User: How does a nanobody grip a site where leucines on a helix and a neighboring strand lie among polar and charged side chains? The target is a RidA family protein from Streptomyces.

Target sequence: MVVGLGRACPGGDFAAQVALAFDRLRSAPAGTGLGYQHVVRLGTFVMEHDLDKLNVLGKELHARFGDRPPAQTLSGAASLALPGMLFEVDAVAVRP

Starting nanobody: QVQLQESGGGLVQAGGSLRLSCAASRSLSKIKALNWYRQPPGMQRELVATIYSDGRIKYADSVKGRFTISRDRARNTVYLQMNSLKPEDTGVYYCNAIDLDEDTGLLPYYWGQGTQVTVSS

Backbone model:
Amino acid sequence: MVVGLGRACPGGDFAAQVALAFDRLRSAPAGTGLGYQHVVRLGTFVMEHDLDKLNVLGKELHARFGDRPPAQTLSGAASLALPGMLFEVDAVAVRP
Amino acid sequence: QVQLQESGGGLVQAGGSLRLSCAASRSLSKIKALNWYRQPPGMQRELVATIYSDGRIKYADSVKGRFTISRDRARNTVYLQMNSLKPEDTGVYYCNAIDLDEDTGLLPYYWGQGTQVTVSS
Repeated sequence: MVVGLGRACPGGDFAAQVALAFDRLRSAPAGTGLGYQHVVRLGTFVMEHDLDKLNVLGKELHARFGDRPPAQTLSGAASLALPGMLFEVDAVAVRP
Repeated sequence: QVQLQESGGGLVQAGGSLRLSCAASRSLSKIKALNWYRQPPGMQRELVATIYSDGRIKYADSVKGRFTISRDRARNTVYLQMNSLKPEDTGVYYCNAIDLDEDTGLLPYYWGQGTQVTVSS
């Protein structure tokens, strides 16, 4: 079982930060030989969550995981690790 | 689990109309967002229209005034009425639902299989 973390950087809009966070998540498991297809669970953390952000996140999930993304717990947050950070993701991946 | 099945696609001449339907296998009353996407040939899937659980409706600029999203809660169905169709509206149209499983707290995303819309000049 491998745990990965993708953090956005301050700067850019919410969609840009989601894309960056998932790109960073993918880079972390690459050293282990695992990829997105091995992810079984996502935890997503969204600054000041609202319904519009669900569709932004959904587009990025589909682009990376297809029609059946992993199980996700989404949490709204008042602050994240850095000022200006709008999104963070963690993941659990398993080797088959 | 929610299964989504689109229907109503086909071939139509420019200026014509089509009504797409998306039937859900269970109640849509707790769905957080119901969407129509389209994928033009050789392009990425793009959002066309949304109904949110709070009642707000949004459209892509390219379809405003021509397309109308609606739902029939009794039939567990989402519709997309497409009027004044143009060749650039050609693509595969997908239904998408974002749900909340109250027992687990999970937020699943469901996609249909798609229905082809072809608008000829």

Expert: It has to cover the greasy patches while offering partners to any polar groups it buries. All structures and binding outcomes here are computational estimates, and none has been measured. Numbering is sequential along each chain, and each variant is compared with the parent sequence, the best design up to that point.

User: What does A33I do in the binder's CDR1, where alanine only grazes the target's N55?

Expert: It is predicted to improve binding, and it enters the parent sequence. I33 rests against the target's L54 and N55, probably filling space that alanine leaves empty, although the binder's Y52 and Y109 each lose a hydrogen bond.

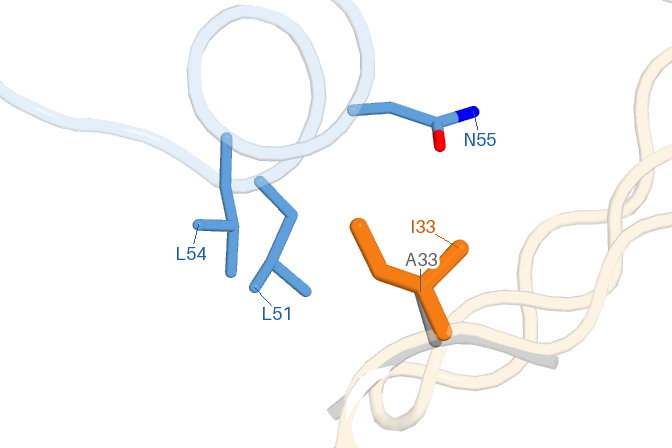
A33I beside target L51, L54 and N55, with the old side chain gray, the new one orange and target residues blue. In every panel, a dashed line is a polar contact in that particular model; the discussion ignores those that don't recur across predictions.

User: What about Y52L/G105E/L107A? In CDR2, Y52 contacts target L51 and hydrogen-bonds to target D52. In CDR3, G105 has no steady partner and L107 leans on target L74.

Expert: The predicted effect is positive, so all three are kept. L52 still touches target L51. E105 hydrogen-bonds to target S75 and pairs backbones with target L74, while A107 does so with target Q72. CDR3 may fit the strand's edge better, though this variant cannot apportion the credit.

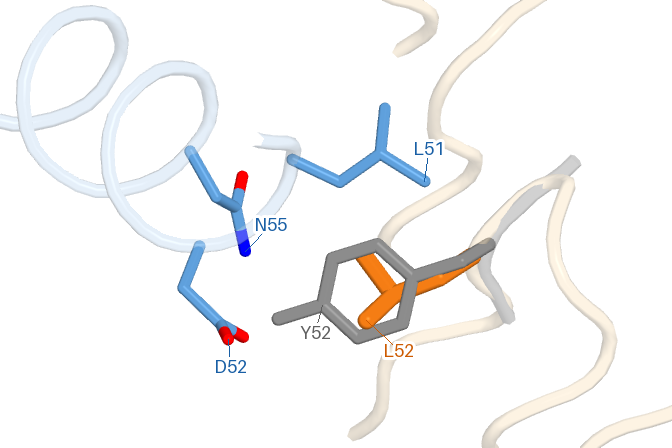
Y52L beside target L51, D52 and N55.

User: And K32Y, replacing a CDR1 lysine that lies against target L54?

Expert: That is predicted to impair binding severely, leaving no reliable bound arrangement. A rigid ring may not fit where a flexible chain does.

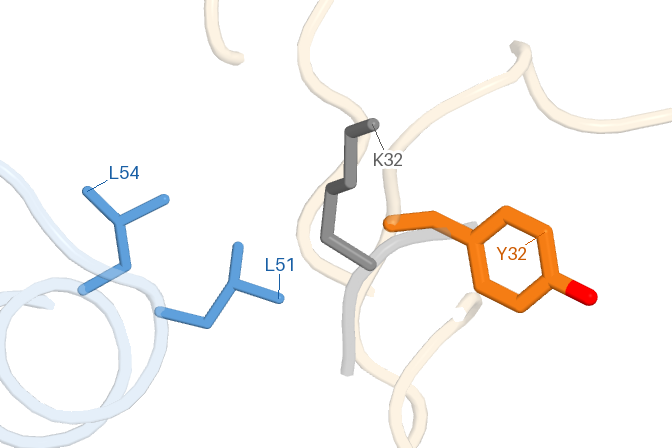
K32Y beside target L51 and L54.

User: How does I33V/N35S/D54S fare? The binder's I33 now covers target L51, L54 and N55, its N35 hydrogen-bonds to N55, and its D54 touches L51.

Expert: This variant is expected to be a much weaker binder, with no convincing placement. Shortening three side chains together plausibly loosens the fit against the helix.

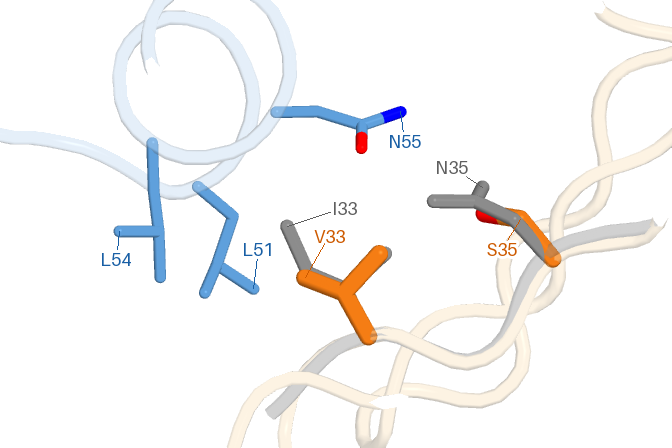
I33V and N35S overlaid on the parent's pose, near target L51, L54 and N55.

User: What of L106I, where the CDR3 leucine just brushes target Q72 and T73?

Expert: It is predicted to be harmless but no help, so leucine stays. Isoleucine makes the same glancing contacts, suggesting that branching matters little here.

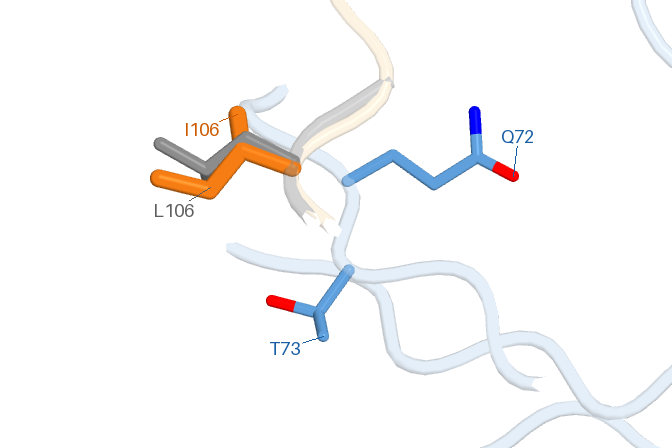
L106I beside target Q72 and T73.

User: Suppose A107L restores the earlier leucine. Alanine sits against target Q72 and pairs with its backbone.

Expert: The replacement is predicted to diminish binding. L107 keeps that pairing and reaches target L74, but the binder's L100 and E105 lose their packing and backbone bond, respectively, with L74. Bulk seems to displace useful neighbors, which suggests that alanine contributed to the earlier gain.

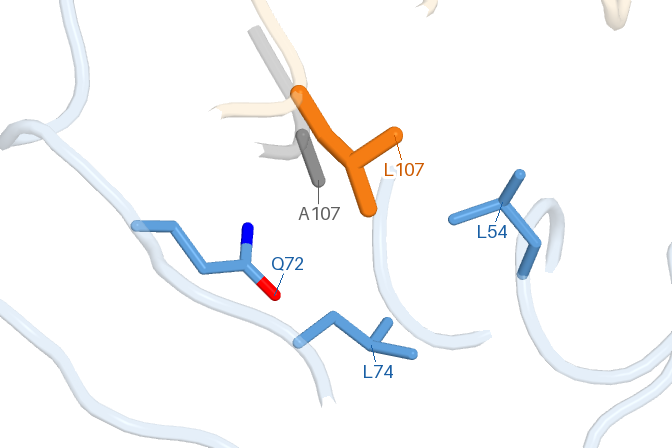
A107L beside target L54, Q72 and L74.

User: What happens with I33S, at the isoleucine covering target L51, L54 and N55?

Expert: The predicted effect is strongly negative, and the complex has no dependable pose. Small, polar serine is probably a poor cover for two leucines.

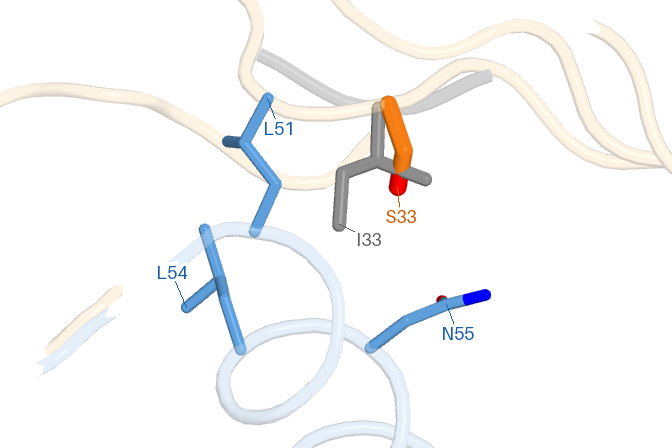
I33S overlaid on the parent's pose, near target L51, L54 and N55.

User: And Y109G? This CDR3 tyrosine lies across target G58, L61 and P69.

Expert: It is predicted to be very harmful, with no credible docking. The target's glycine leaves room on the helix for a large side chain, and removing the ring likely empties that space while loosening the loop.

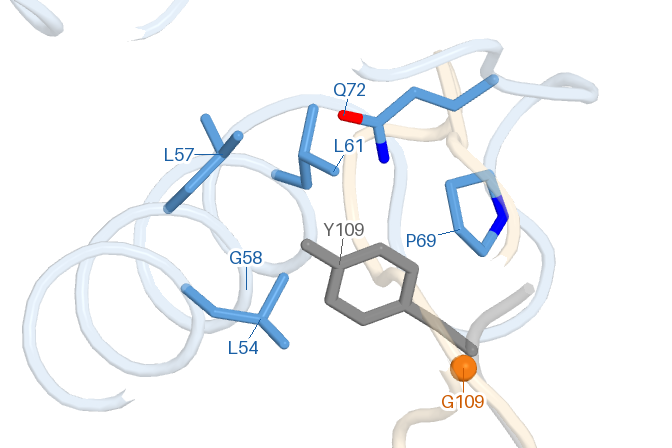
Y109G overlaid on the parent's pose, near target G58, L61 and P69.

User: How about I33F, putting a ring in isoleucine's place against target L51, L54 and N55?

Expert: It is predicted to diminish binding sharply, and no trustworthy pose emerges. Considering serine too, the position seems to need both hydrophobicity and the right size.

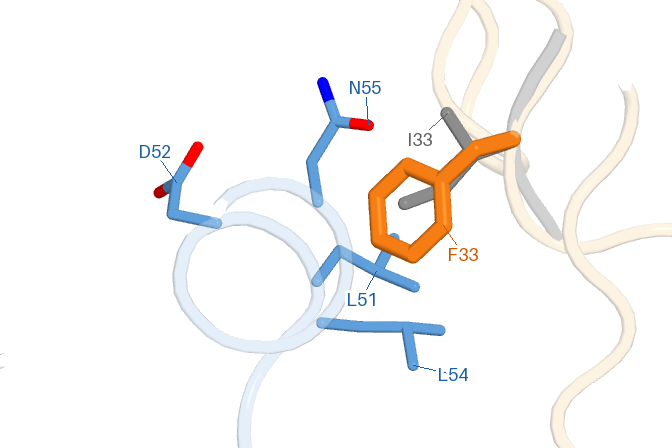
I33F overlaid on the parent's pose, near target L51, L54 and N55.

User: N35Q lengthens the binder's amide that hydrogen-bonds to target N55. What follows?

Expert: A much weaker binder is expected, without a well-defined complex. The extra methylene may push the amide past its partner or crowd the interface.

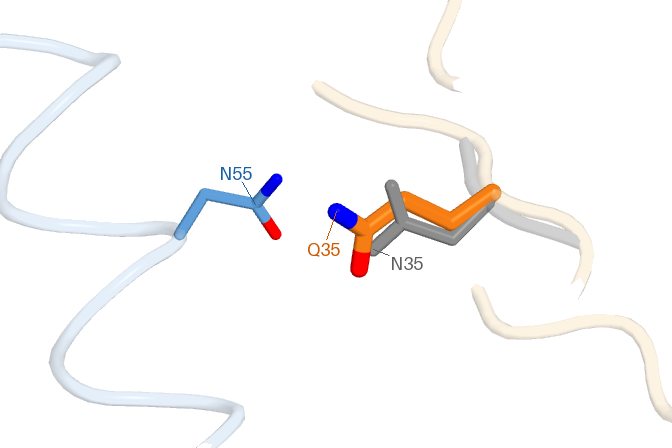
N35Q overlaid on the parent's pose, near target N55.

User: Consider L52K/I98F/Y109N. The binder's L52 touches target L51, I98 in CDR3 touches target L54, and Y109 spans target G58, L61 and P69.

Expert: The set is predicted to impair binding greatly, and its placement is uncertain. Two packing residues turn polar and another grows, so any of them could be responsible.

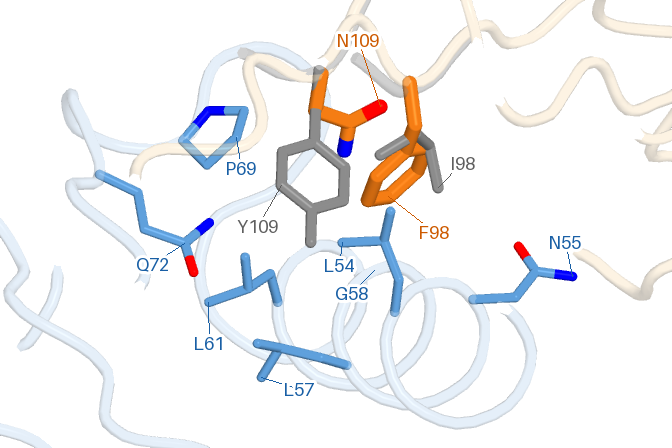
Y109N and I98F overlaid on the parent's pose, near target L54, G58, L61 and P69.

User: What about K32R/K58D/Y109R? The binder's K32 meets target L54, its K58 forms a salt bridge with target D52, and Y109 covers target G58, L61 and P69.

Expert: The predicted effect is negative. R32 retains its contact, D58 bridges to target K59 instead, and R109 packs against target L61 and P69 while bonding to the G58 backbone. However, the binder's N35 and R45 lose hydrogen bonds to target N55 and H62, and the new interactions apparently fail to compensate.

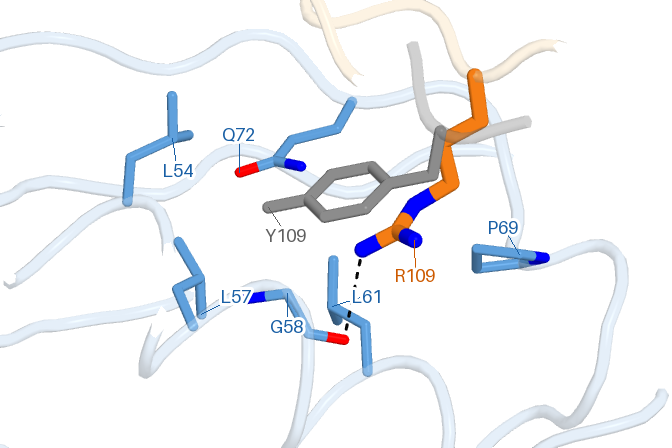
Y109R beside target G58, L61 and P69.

User: And R56Y/I98F/T104V? The binder's R56 forms a salt bridge with target D52, I98 rests on target L54, and T104 skims target T73.

Expert: This combination is predicted to be highly harmful, yielding no reliable pose. Losing the charge pair or crowding target L54 could explain it, but I98F is never tested alone.

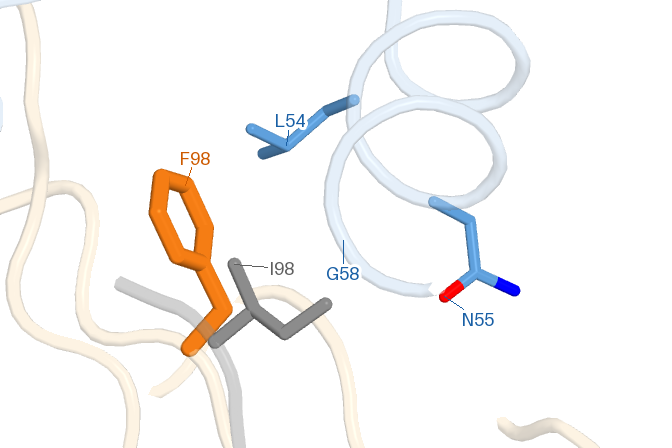
I98F overlaid on the parent's pose, near target L54, N55 and G58.

User: What does L100Y do, where the CDR3 leucine contacts target L74?

Expert: It is predicted to boost binding and joins the parent sequence. Y100 keeps that contact, reaches target H49 and hydrogen-bonds to the L74 backbone. A ring bearing a hydroxyl seems well suited to this partly greasy, partly polar spot.

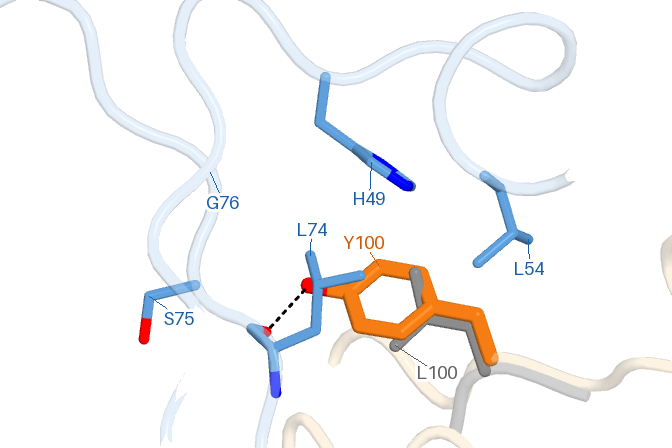
L100Y beside target H49 and L74.

User: How does R56K/D103E/Y109F compare? R56 pairs with target D52, D103 has no steady partner, and Y109 now touches target L61 and P69.

Expert: It is expected to be a weaker binder. F109 lies against target L57, G58 and L61, and E103 remains unengaged. K56 loses the salt bridge, and the binder's D54 leaves target L51. Lysine's shorter reach is a plausible cause.

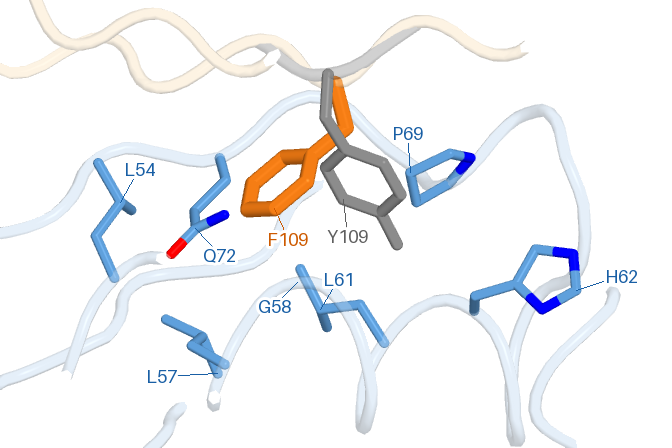
Y109F beside target L57, G58 and L61.

User: Take N35E/A107Y/Y109H. N35 bonds to target N55, A107 bonds to target Q72 and nestles against it and L74, and Y109 contacts target L61 and P69.

Expert: Together these are predicted to impair binding badly, with no settled pose. The single replacements N35Q and A107L suggest that both positions resist larger side chains, while histidine's role is unclear.

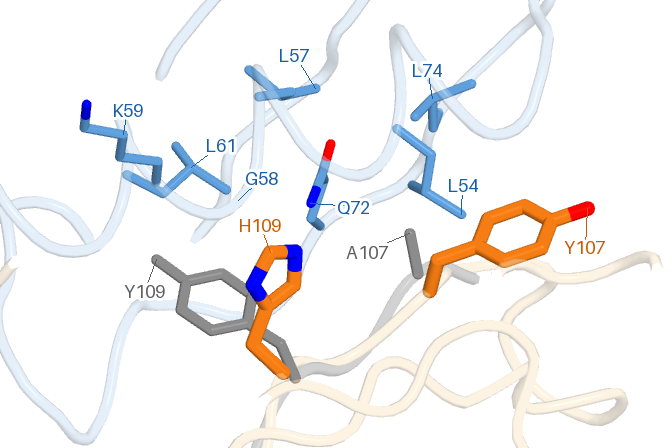
A107Y and Y109H overlaid on the parent's pose, near target L61, Q72 and L74.

User: What about Y100R/T104V/L106D? Y100 engages target H49 and L74, T104 barely reaches target T73, and L106 grazes target Q72 and T73.

Expert: The predicted effect is heavily negative, and no convincing complex forms. Losing tyrosine's fit may matter, as may placing new charges along the strand.

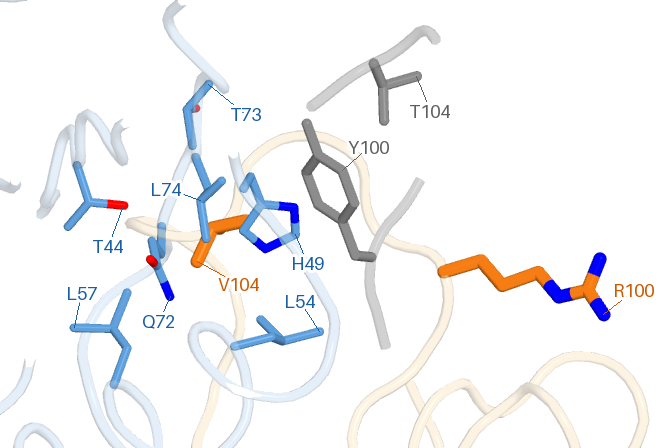
Y100R and T104V overlaid on the parent's pose, near target H49, T73 and L74.

User: And I98T/A107H/Y109E? I98 rests on target L54, A107 on target Q72 and L74, and Y109 on target L61 and P69.

Expert: A far weaker binder is expected, lacking a dependable pose. All three put more polar groups against leucines, where shedding water is probably costly.

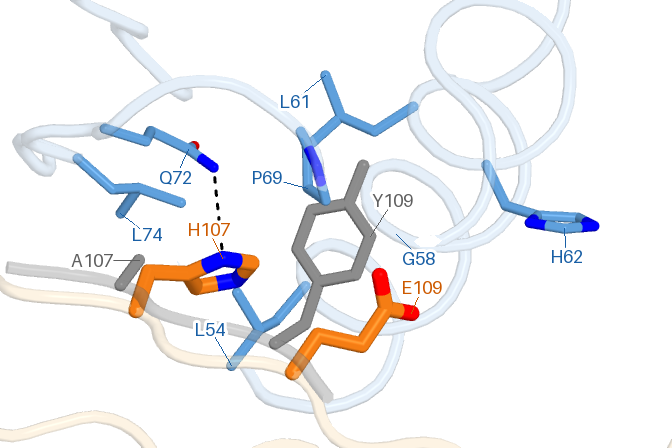
Y109E and A107H beside target L61, P69, Q72 and L74.

User: What does D103E/P108G/Y109F do? Neither D103 nor P108 steadily touches the target, and Y109 lies on target L61 and P69.

Expert: It is predicted to be helpful and becomes the parent sequence. E103 and G108 make no steady contacts, but F109 spreads across target L54, L57, G58, L61 and Q72. D103E/Y109F also appears in the variant with R56K, which is predicted to be weaker, so the difference lies in keeping R56, adding G108, or both. Glycine may let the ring settle more fully.

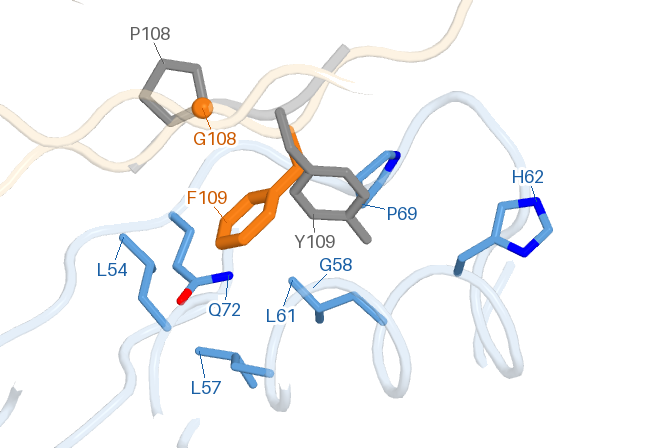
Y109F and P108G near target L54, L57, G58, L61 and Q72.

User: Which design comes out best, and what does this target want?

Expert: The best carries A33I/Y52L/L100Y/D103E/G105E/L107A/P108G/Y109F and is predicted to bind far better than the start, with a confidently modelled interface.

Final nanobody: QVQLQESGGGLVQAGGSLRLSCAASRSLSKIKILNWYRQPPGMQRELVATILSDGRIKYADSVKGRFTISRDRARNTVYLQMNSLKPEDTGVYYCNAIDYDEETELAGFYWGQGTQVTVSS

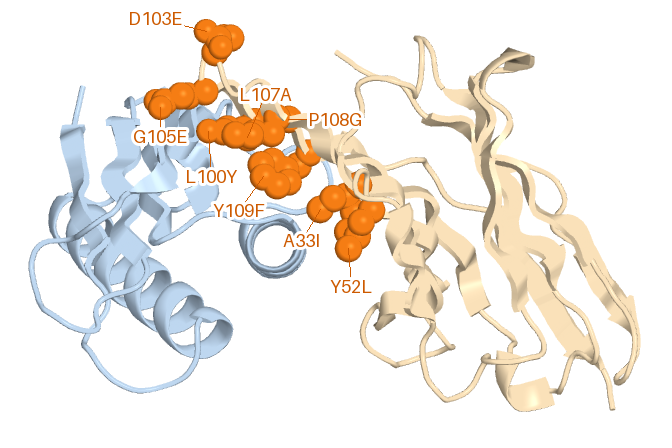
The final complex, with the target pale blue, the binder pale orange and side chains that differ from the start as orange spheres.

The predictions favor closely fitted hydrophobic cover for the target's helix: binder I33, L52 and I98 over target L51 and L54, and an aromatic ring at binder position 109 over target G58 and L61. Along the target's strand, they favor tyrosine at binder position 100, a small residue at 107, and backbone pairing from E105 and A107.

Around that core, the favored design keeps binder N35 bonded to target N55, binder R56 and K58 paired with target D52, and framework R45 and W111 against target H62 and D67.

The predictions argue against rings at binder positions 32 and 33, serine at 33, a longer amide at 35, bulk at 107 and glycine at 109. Less certainly, since these changes come in groups, they also discourage giving up the salt bridges to target D52 or setting polar side chains against the target's leucines.